User: The target is indole-3-glycerol-phosphate synthase from Pseudomonadota.

Target sequence: MLVEVHDGAELDRALRLKTPLVGINNRNLRTFEVTLDTTLGLLPRVPPDRLLVTESGILAPADVRRMREAQVHAFLVGEAFMRAPDPGLALAALFG

Starting minibinder: DDDDDDNEIGEPMALVVDFPDEPEPFRLGIIATRRKNFLVVTIYIMSLRTGRWVRRDFTIPIKPGQKMTKKKVHVRLLLLVLRILEARRRARQ

All structures and binding effects here are computed rather than measured, so they may be mistaken.

The first mutation is L15H, in the binder's first strand, where the leucine rests against target L76. Would you keep this variant or drop it?

Expert: Drop it; predicted binding suffers badly. The variant cannot be placed on the target with any confidence, so there are no new contacts to describe. A polar histidine probably makes a poor partner for the greasy target L76. The starting design remains the reference.

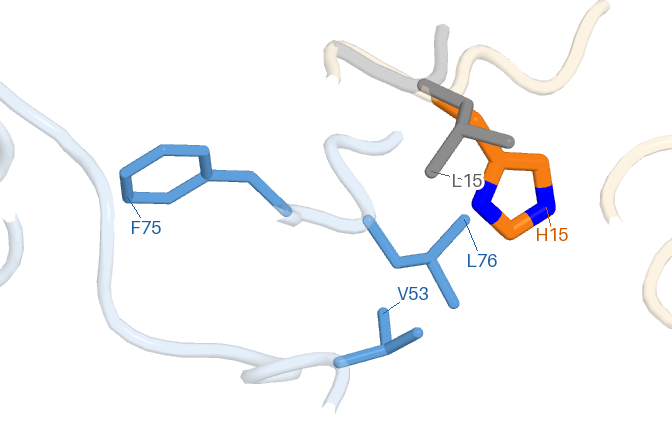
L15H near target V53, F75 and L76, with the old side chain gray, the new one orange and target residues blue. The close-ups each come from a single predicted structure, whose polar contacts are dashed; the text counts only contacts that most of the models share.

User: Binder V16, in the first strand, shares a backbone hydrogen bond with target F75 and touches target L91 and F95. Binder L78, in the second helix, meets target L2, L21 and V53. Would V16A with L78Y make the binder better?

Expert: Probably not; it looks worse in the prediction. A16 keeps the backbone bond and target F95 but no longer reaches L91. Y78 keeps the leucine's neighbors and adds a hydrogen bond to target E55. Lost packing at 16 or extra bulk at 78 could be responsible.

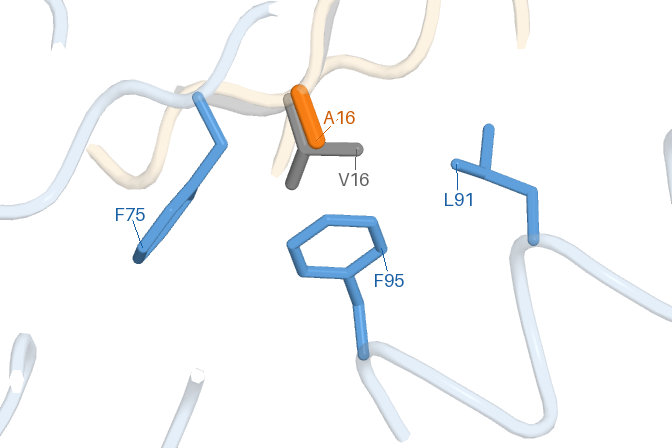
V16A beside target F75, L91 and F95.

User: Binder M13, in the first strand, only grazes target V77, and binder I60, in the fourth, has no lasting target contact. Can you tell me whether M13E with I60V improves affinity?

Expert: Yes, predicted affinity improves, and this variant becomes the reference. E13 brushes target V77 and G78, while binder V17 gains contact with target L51. A polar side chain may suit a position so lightly packed, but neither mutation can be credited alone.

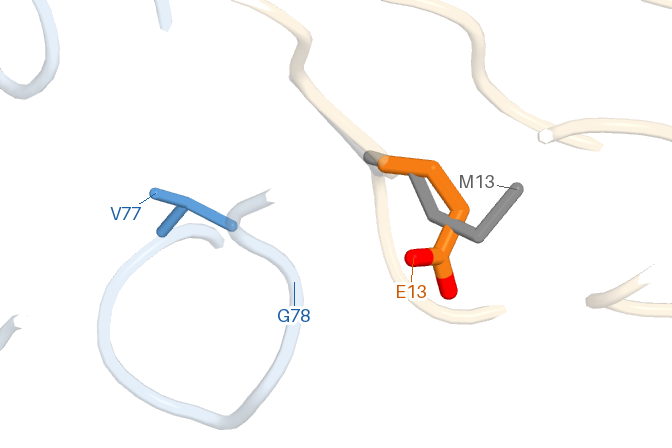
M13E beside target V77 and G78.

User: E13N replaces that glutamate, just in reach of target V77 and G78, with a neutral amide. What does it do to the strength of the complex?

Expert: Nothing notable is predicted. N13 skims the same residues, though binder V17 loses target L51. The negative charge seems unnecessary in this setting. The reference keeps E13.

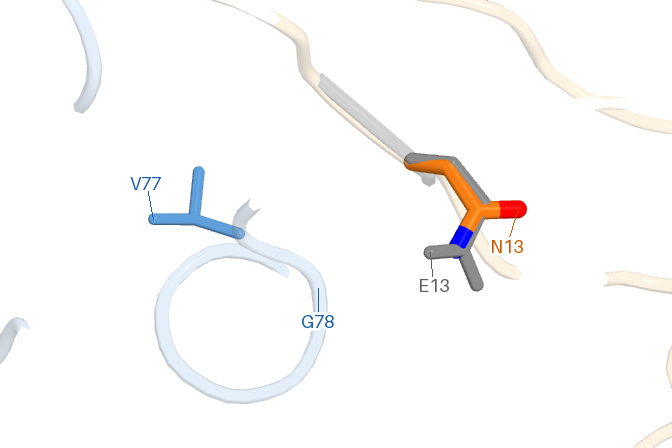
E13N beside target V77 and G78.

User: In the reference, binder E11 sits in a loop against target E79. Is binding worse or better with E11Q?

Expert: Neither; modelled binding is about unchanged, so E11 stays. Q11 lies against target M82 instead. Glutamine is similar in size and also polar, which may be all this position needs.

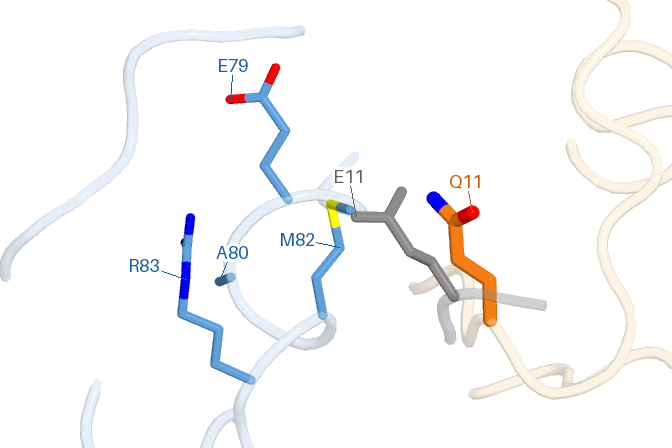
E11Q among target E79, A80, M82 and R83.

User: Binder G29, in the second strand, makes only glancing contact with target L91. Would you keep the G29S variant or drop it?

Expert: Keep it; predicted binding improves, and S29 joins the reference. The serine itself still hardly reaches target L91, but binder A14 now packs against that leucine, and binder R27 against target F95. Serine is less flexible than glycine and better suited to a strand, so it may help by steadying the sheet.

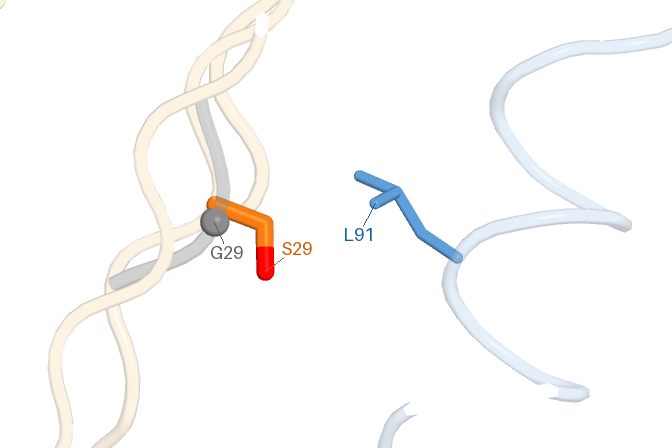
G29S beside target L91.

User: Binder N7, in the first helix, and E8, in the following loop, have no consistent contact with the target. Would N7K with E8P make the binder better?

Expert: Probably not; computed binding looks unchanged. Neither new residue engages the target, which probably explains why the altered charge and stiffer backbone matter little. The reference stands.

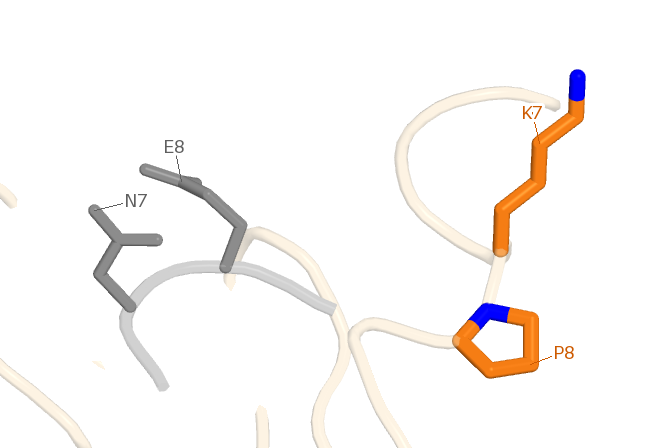
N7K and E8P, with the old binder laid onto the new pose and no target residue close enough to draw.

User: In the first strand, binder V17 touches target A74. Binder D18 forms a salt bridge with target R68, and both packs against target H73 and bonds to it backbone to backbone. Does V17I with D18Q improve affinity?

Expert: No, predicted affinity drops sharply, and no reliable bound arrangement emerges. Glutamine cannot form the salt bridge, and isoleucine may crowd the strand pairing, but either explanation is a guess without a trustworthy structure.

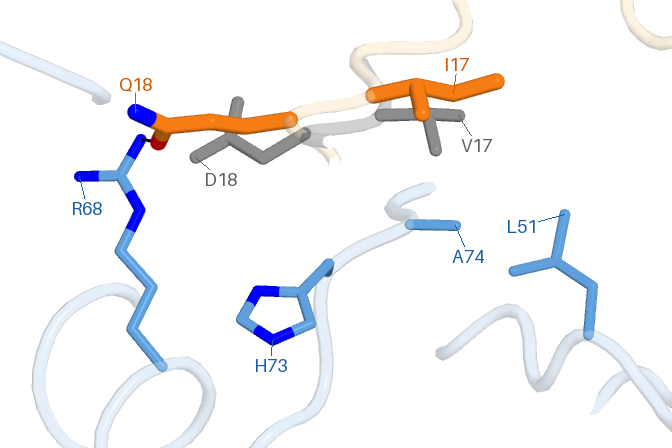
V17I and D18Q near target L51, R68, H73 and A74.

User: Binder K36 is in a loop with no steady partner on the target, while binder H74, in the second helix, leans on target L76. What does K36R with H74L do to the strength of the complex?

Expert: It strengthens the modelled complex, and both mutations enter the reference. R36 stays unengaged, and L74 only brushes target L76. The gains are elsewhere: binder E13 and K71 pack against target L76, and K71 forms a salt bridge with target E55. Replacing the histidine may let the helix settle differently, though its effect is not separated from that of K36R.

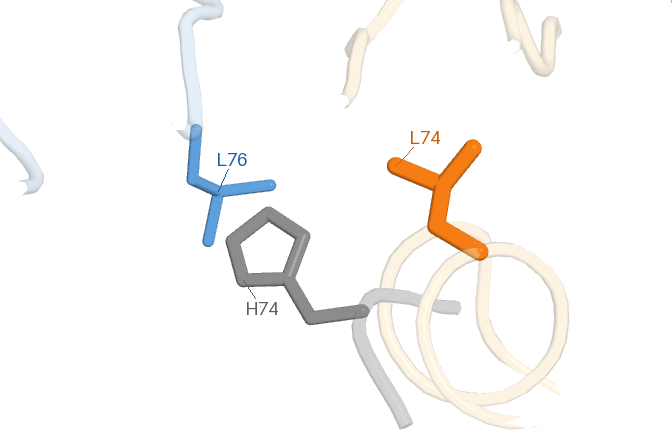
H74L beside target L76, with the old binder laid onto the new pose.

User: Binder L78 now sits against target L21 and L51. Is binding worse or better with L78I?

Expert: Neither; it is predicted to be much the same. I78 touches both leucines more lightly, while binder V17 picks up target L51 and binder Y44 picks up target G88. Those gains may offset the looser fit. The reference keeps L78.

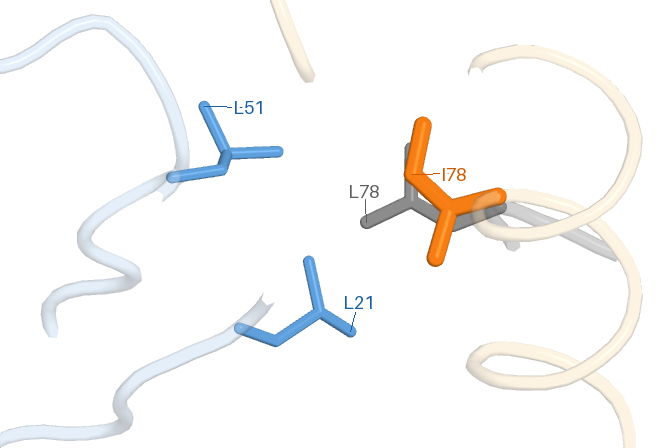
L78I beside target L21 and L51.

User: Its helix neighbor L79 contacts target P20 and L21. Would you keep the L79F variant or drop it?

Expert: Either way; expected binding doesn't really shift. F79 holds both contacts and also reaches target M1. This spot seems to accept a larger hydrophobic group without rewarding it, so L79 stays.

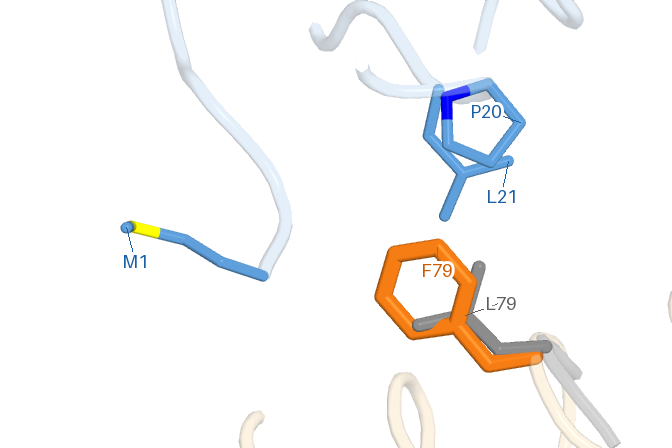
L79F beside target M1, P20 and L21.

User: Binder N37, in a loop, and L80, in the second helix, both lack stable target contacts. Would N37K with L80R make the binder better?

Expert: Probably not; the prediction looks unchanged. K37 and R80 find no target partner either, so the added positive charges presumably have little to act on. Neither is carried forward.

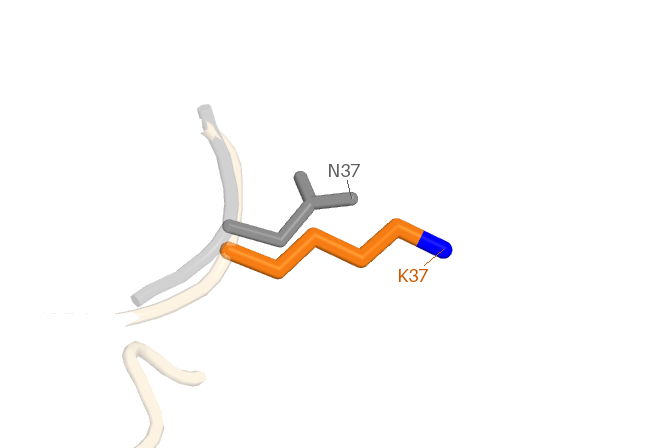
N37K, with no target residue near enough to be shown.

User: Binder E11 now touches target M82. Binder A14, in the first strand, makes a backbone hydrogen bond with target V77 and nestles against target F81 and L91. Does E11V with A14V improve affinity?

Expert: No, computed affinity falls steeply. V11 loses hold of the target. V14 keeps the backbone bond and touches target V77 and F81, but not L91. Binder L74 gains packing on target L76, yet binder E13 loses that residue, binder V16 loses target L91, and binder K71 loses a salt bridge to target E4. A branched side chain at 14 may wedge the surfaces apart, although E11V could contribute.

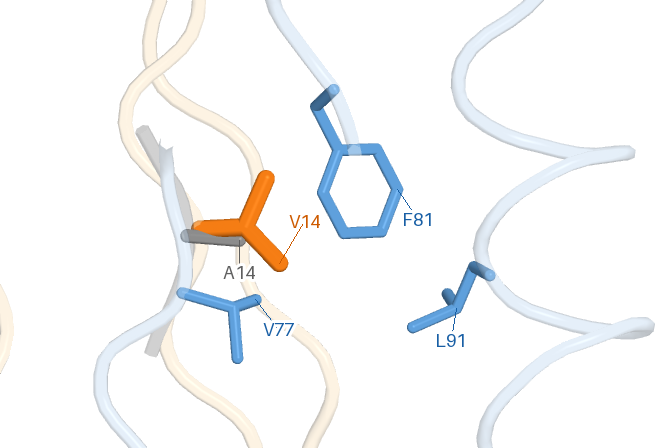
A14V beside target V77, F81 and L91.

User: Suppose A14V, at that same site by target F81 and L91, comes with L79N, which replaces the leucine on target P20 and L21. What does the pair do to the strength of the complex?

Expert: It weakens the predicted complex greatly. V14 keeps its backbone bond but packs only against target V77, and N79 makes no lasting contact. Binder P12 comes off target F81 and P87, and binder V16 again loses target L91. That repeated loss suggests crowding at 14, while the polar asparagine probably gives up useful hydrophobic contact.

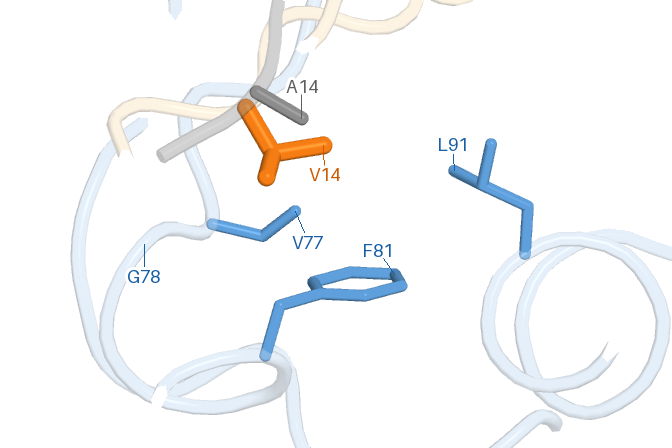
A14V among target V77, G78, F81 and L91.

User: A14R changes the same alanine, and D18N neutralizes the aspartate that pairs with target R68 and lies against target H73. Is binding worse or better with both?

Expert: Far worse, by the prediction. Both backbone bonds survive, and N18 still touches target H73, but the salt bridge is gone. R14 reaches target V77, M82 and L91 while losing F81. Binder P12 loses target F81 and P87, and binder V16 loses target L91. Bulk at 14 and the missing charge at 18 are both plausible causes.

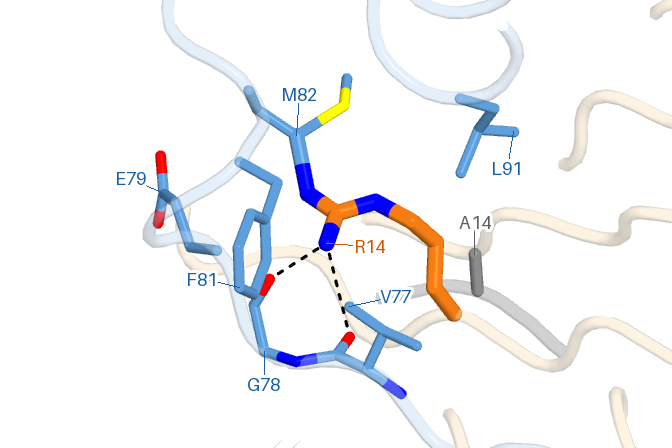
A14R among target V77, G78, E79, F81, M82 and L91.

User: Between them, binder A14 and V16 cover target F81, L91 and F95. Would you keep a variant with A14F and V16F or drop it?

Expert: Drop it; modelled binding suffers heavily. The backbone bonds persist, F14 touches target V77, F81 and L91, and F16 touches target F75 and F95. However, binder P12 loses target F81, and binder R27 loses its hydrogen bond to the backbone of target G96. The rings match the patch's hydrophobic character, but together they are probably too large.

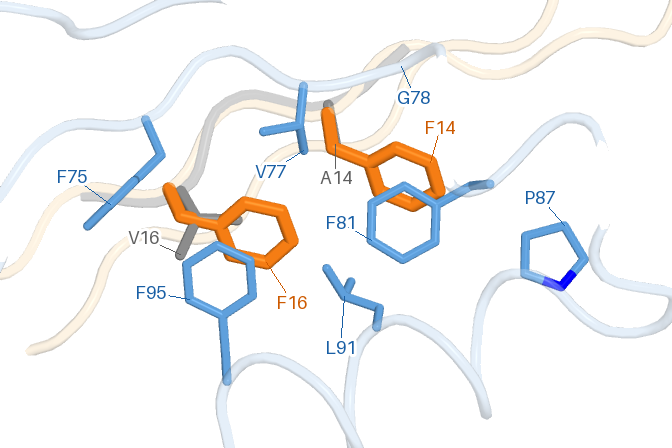
A14F and V16F among target F75, V77, G78, F81, P87, L91 and F95.

User: Binder E11 rests on target M82, and binder E13 on target L76. Would E11G with E13M make the binder better?

Expert: Probably not; predicted binding looks much worse. G11 drops its contact, while M13 still meets target L76. Binder K71 loses its salt bridges to target E4 and E55, and binder P12 loses target P87. New packing of binder L74 on target L2 and L76, and of binder L78 on target L2, does not compensate. Glycine may loosen the loop, and restoring methionine may undo an earlier gain, but the two cannot be separated.

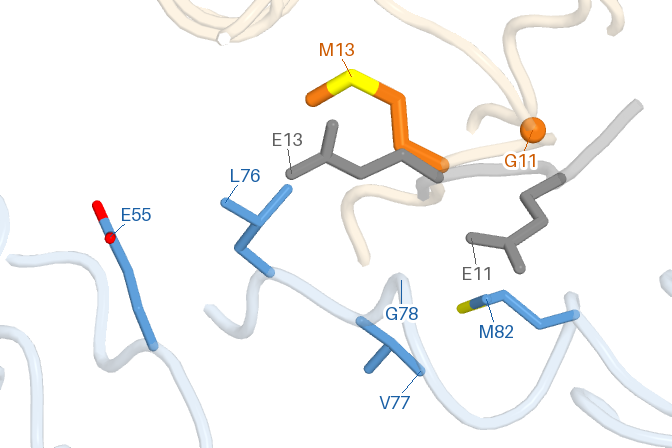
E11G and E13M near target E55, L76, V77, G78 and M82.

User: L78W puts tryptophan where the binder's leucine meets target L21 and L51. Can you tell me whether it improves affinity?

Expert: No, expected affinity drops a long way. W78 touches the same leucines, binder K70 gains a salt bridge to target E55, and binder L74 packs against target L2 and L76. Meanwhile binder P12 and I31 lose target P87, and binder E13 loses target L76. The large ring probably shifts the binder enough to disturb distant contacts.

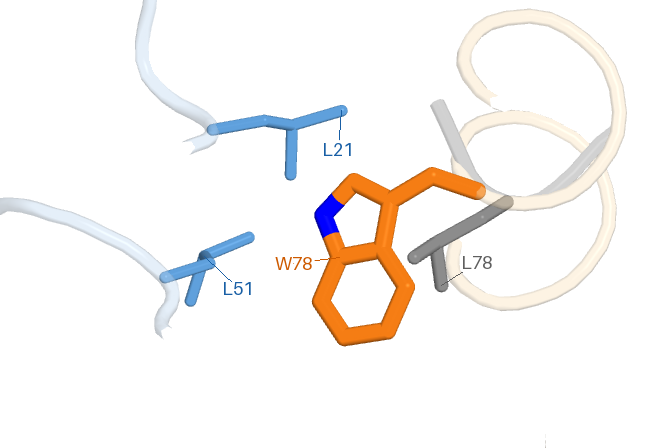
L78W beside target L21 and L51.

User: Which design comes out best overall, and what does this target want from a binder?

Expert: The best is the reference carrying M13E, G29S, K36R, I60V and H74L. It is predicted to bind far better than the start, with a confidently modelled interface.

Its sequence: DDDDDDNEIGEPEALVVDFPDEPEPFRLSIIATRRRNFLVVTIYIMSLRTGRWVRRDFTVPIKPGQKMTKKKVLVRLLLLVLRILEARRRARQ

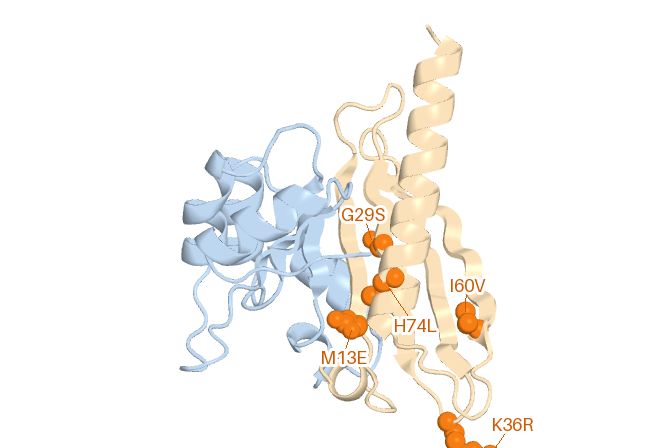
The final complex, with the target pale blue, the binder pale orange and side chains that differ from the start as orange spheres.

The predictions favor a binder strand whose positions 14, 16 and 18 pair with the backbone of target V77, F75 and H73. Along it they favor a small alanine at 14, a hydrophobic leucine at 15 against target L76, a medium-sized valine at 16 against target L91 and F95, and an aspartate at 18 facing target R68. Of these, only position 15 is tested alone. Nearby, serine is preferred to glycine at 29, and polar residues suit 11 and 13, apparently without needing a charge.

On the binder's second helix, the favored design has K71 pairing with target E4 and E55, and leucine at 74. Leucine or isoleucine serves at 78, and leucine or phenylalanine at 79, covering the hydrophobic patch around target P20, L21 and L51.

The predictions argue against histidine at 15 and large aromatic rings at 78. From paired mutations, and so less certainly, they also discourage enlarging 14, resizing 16, neutralizing 18, making 79 polar, or putting glycine or valine at 11. Charge changes away from the interface bring no predicted benefit.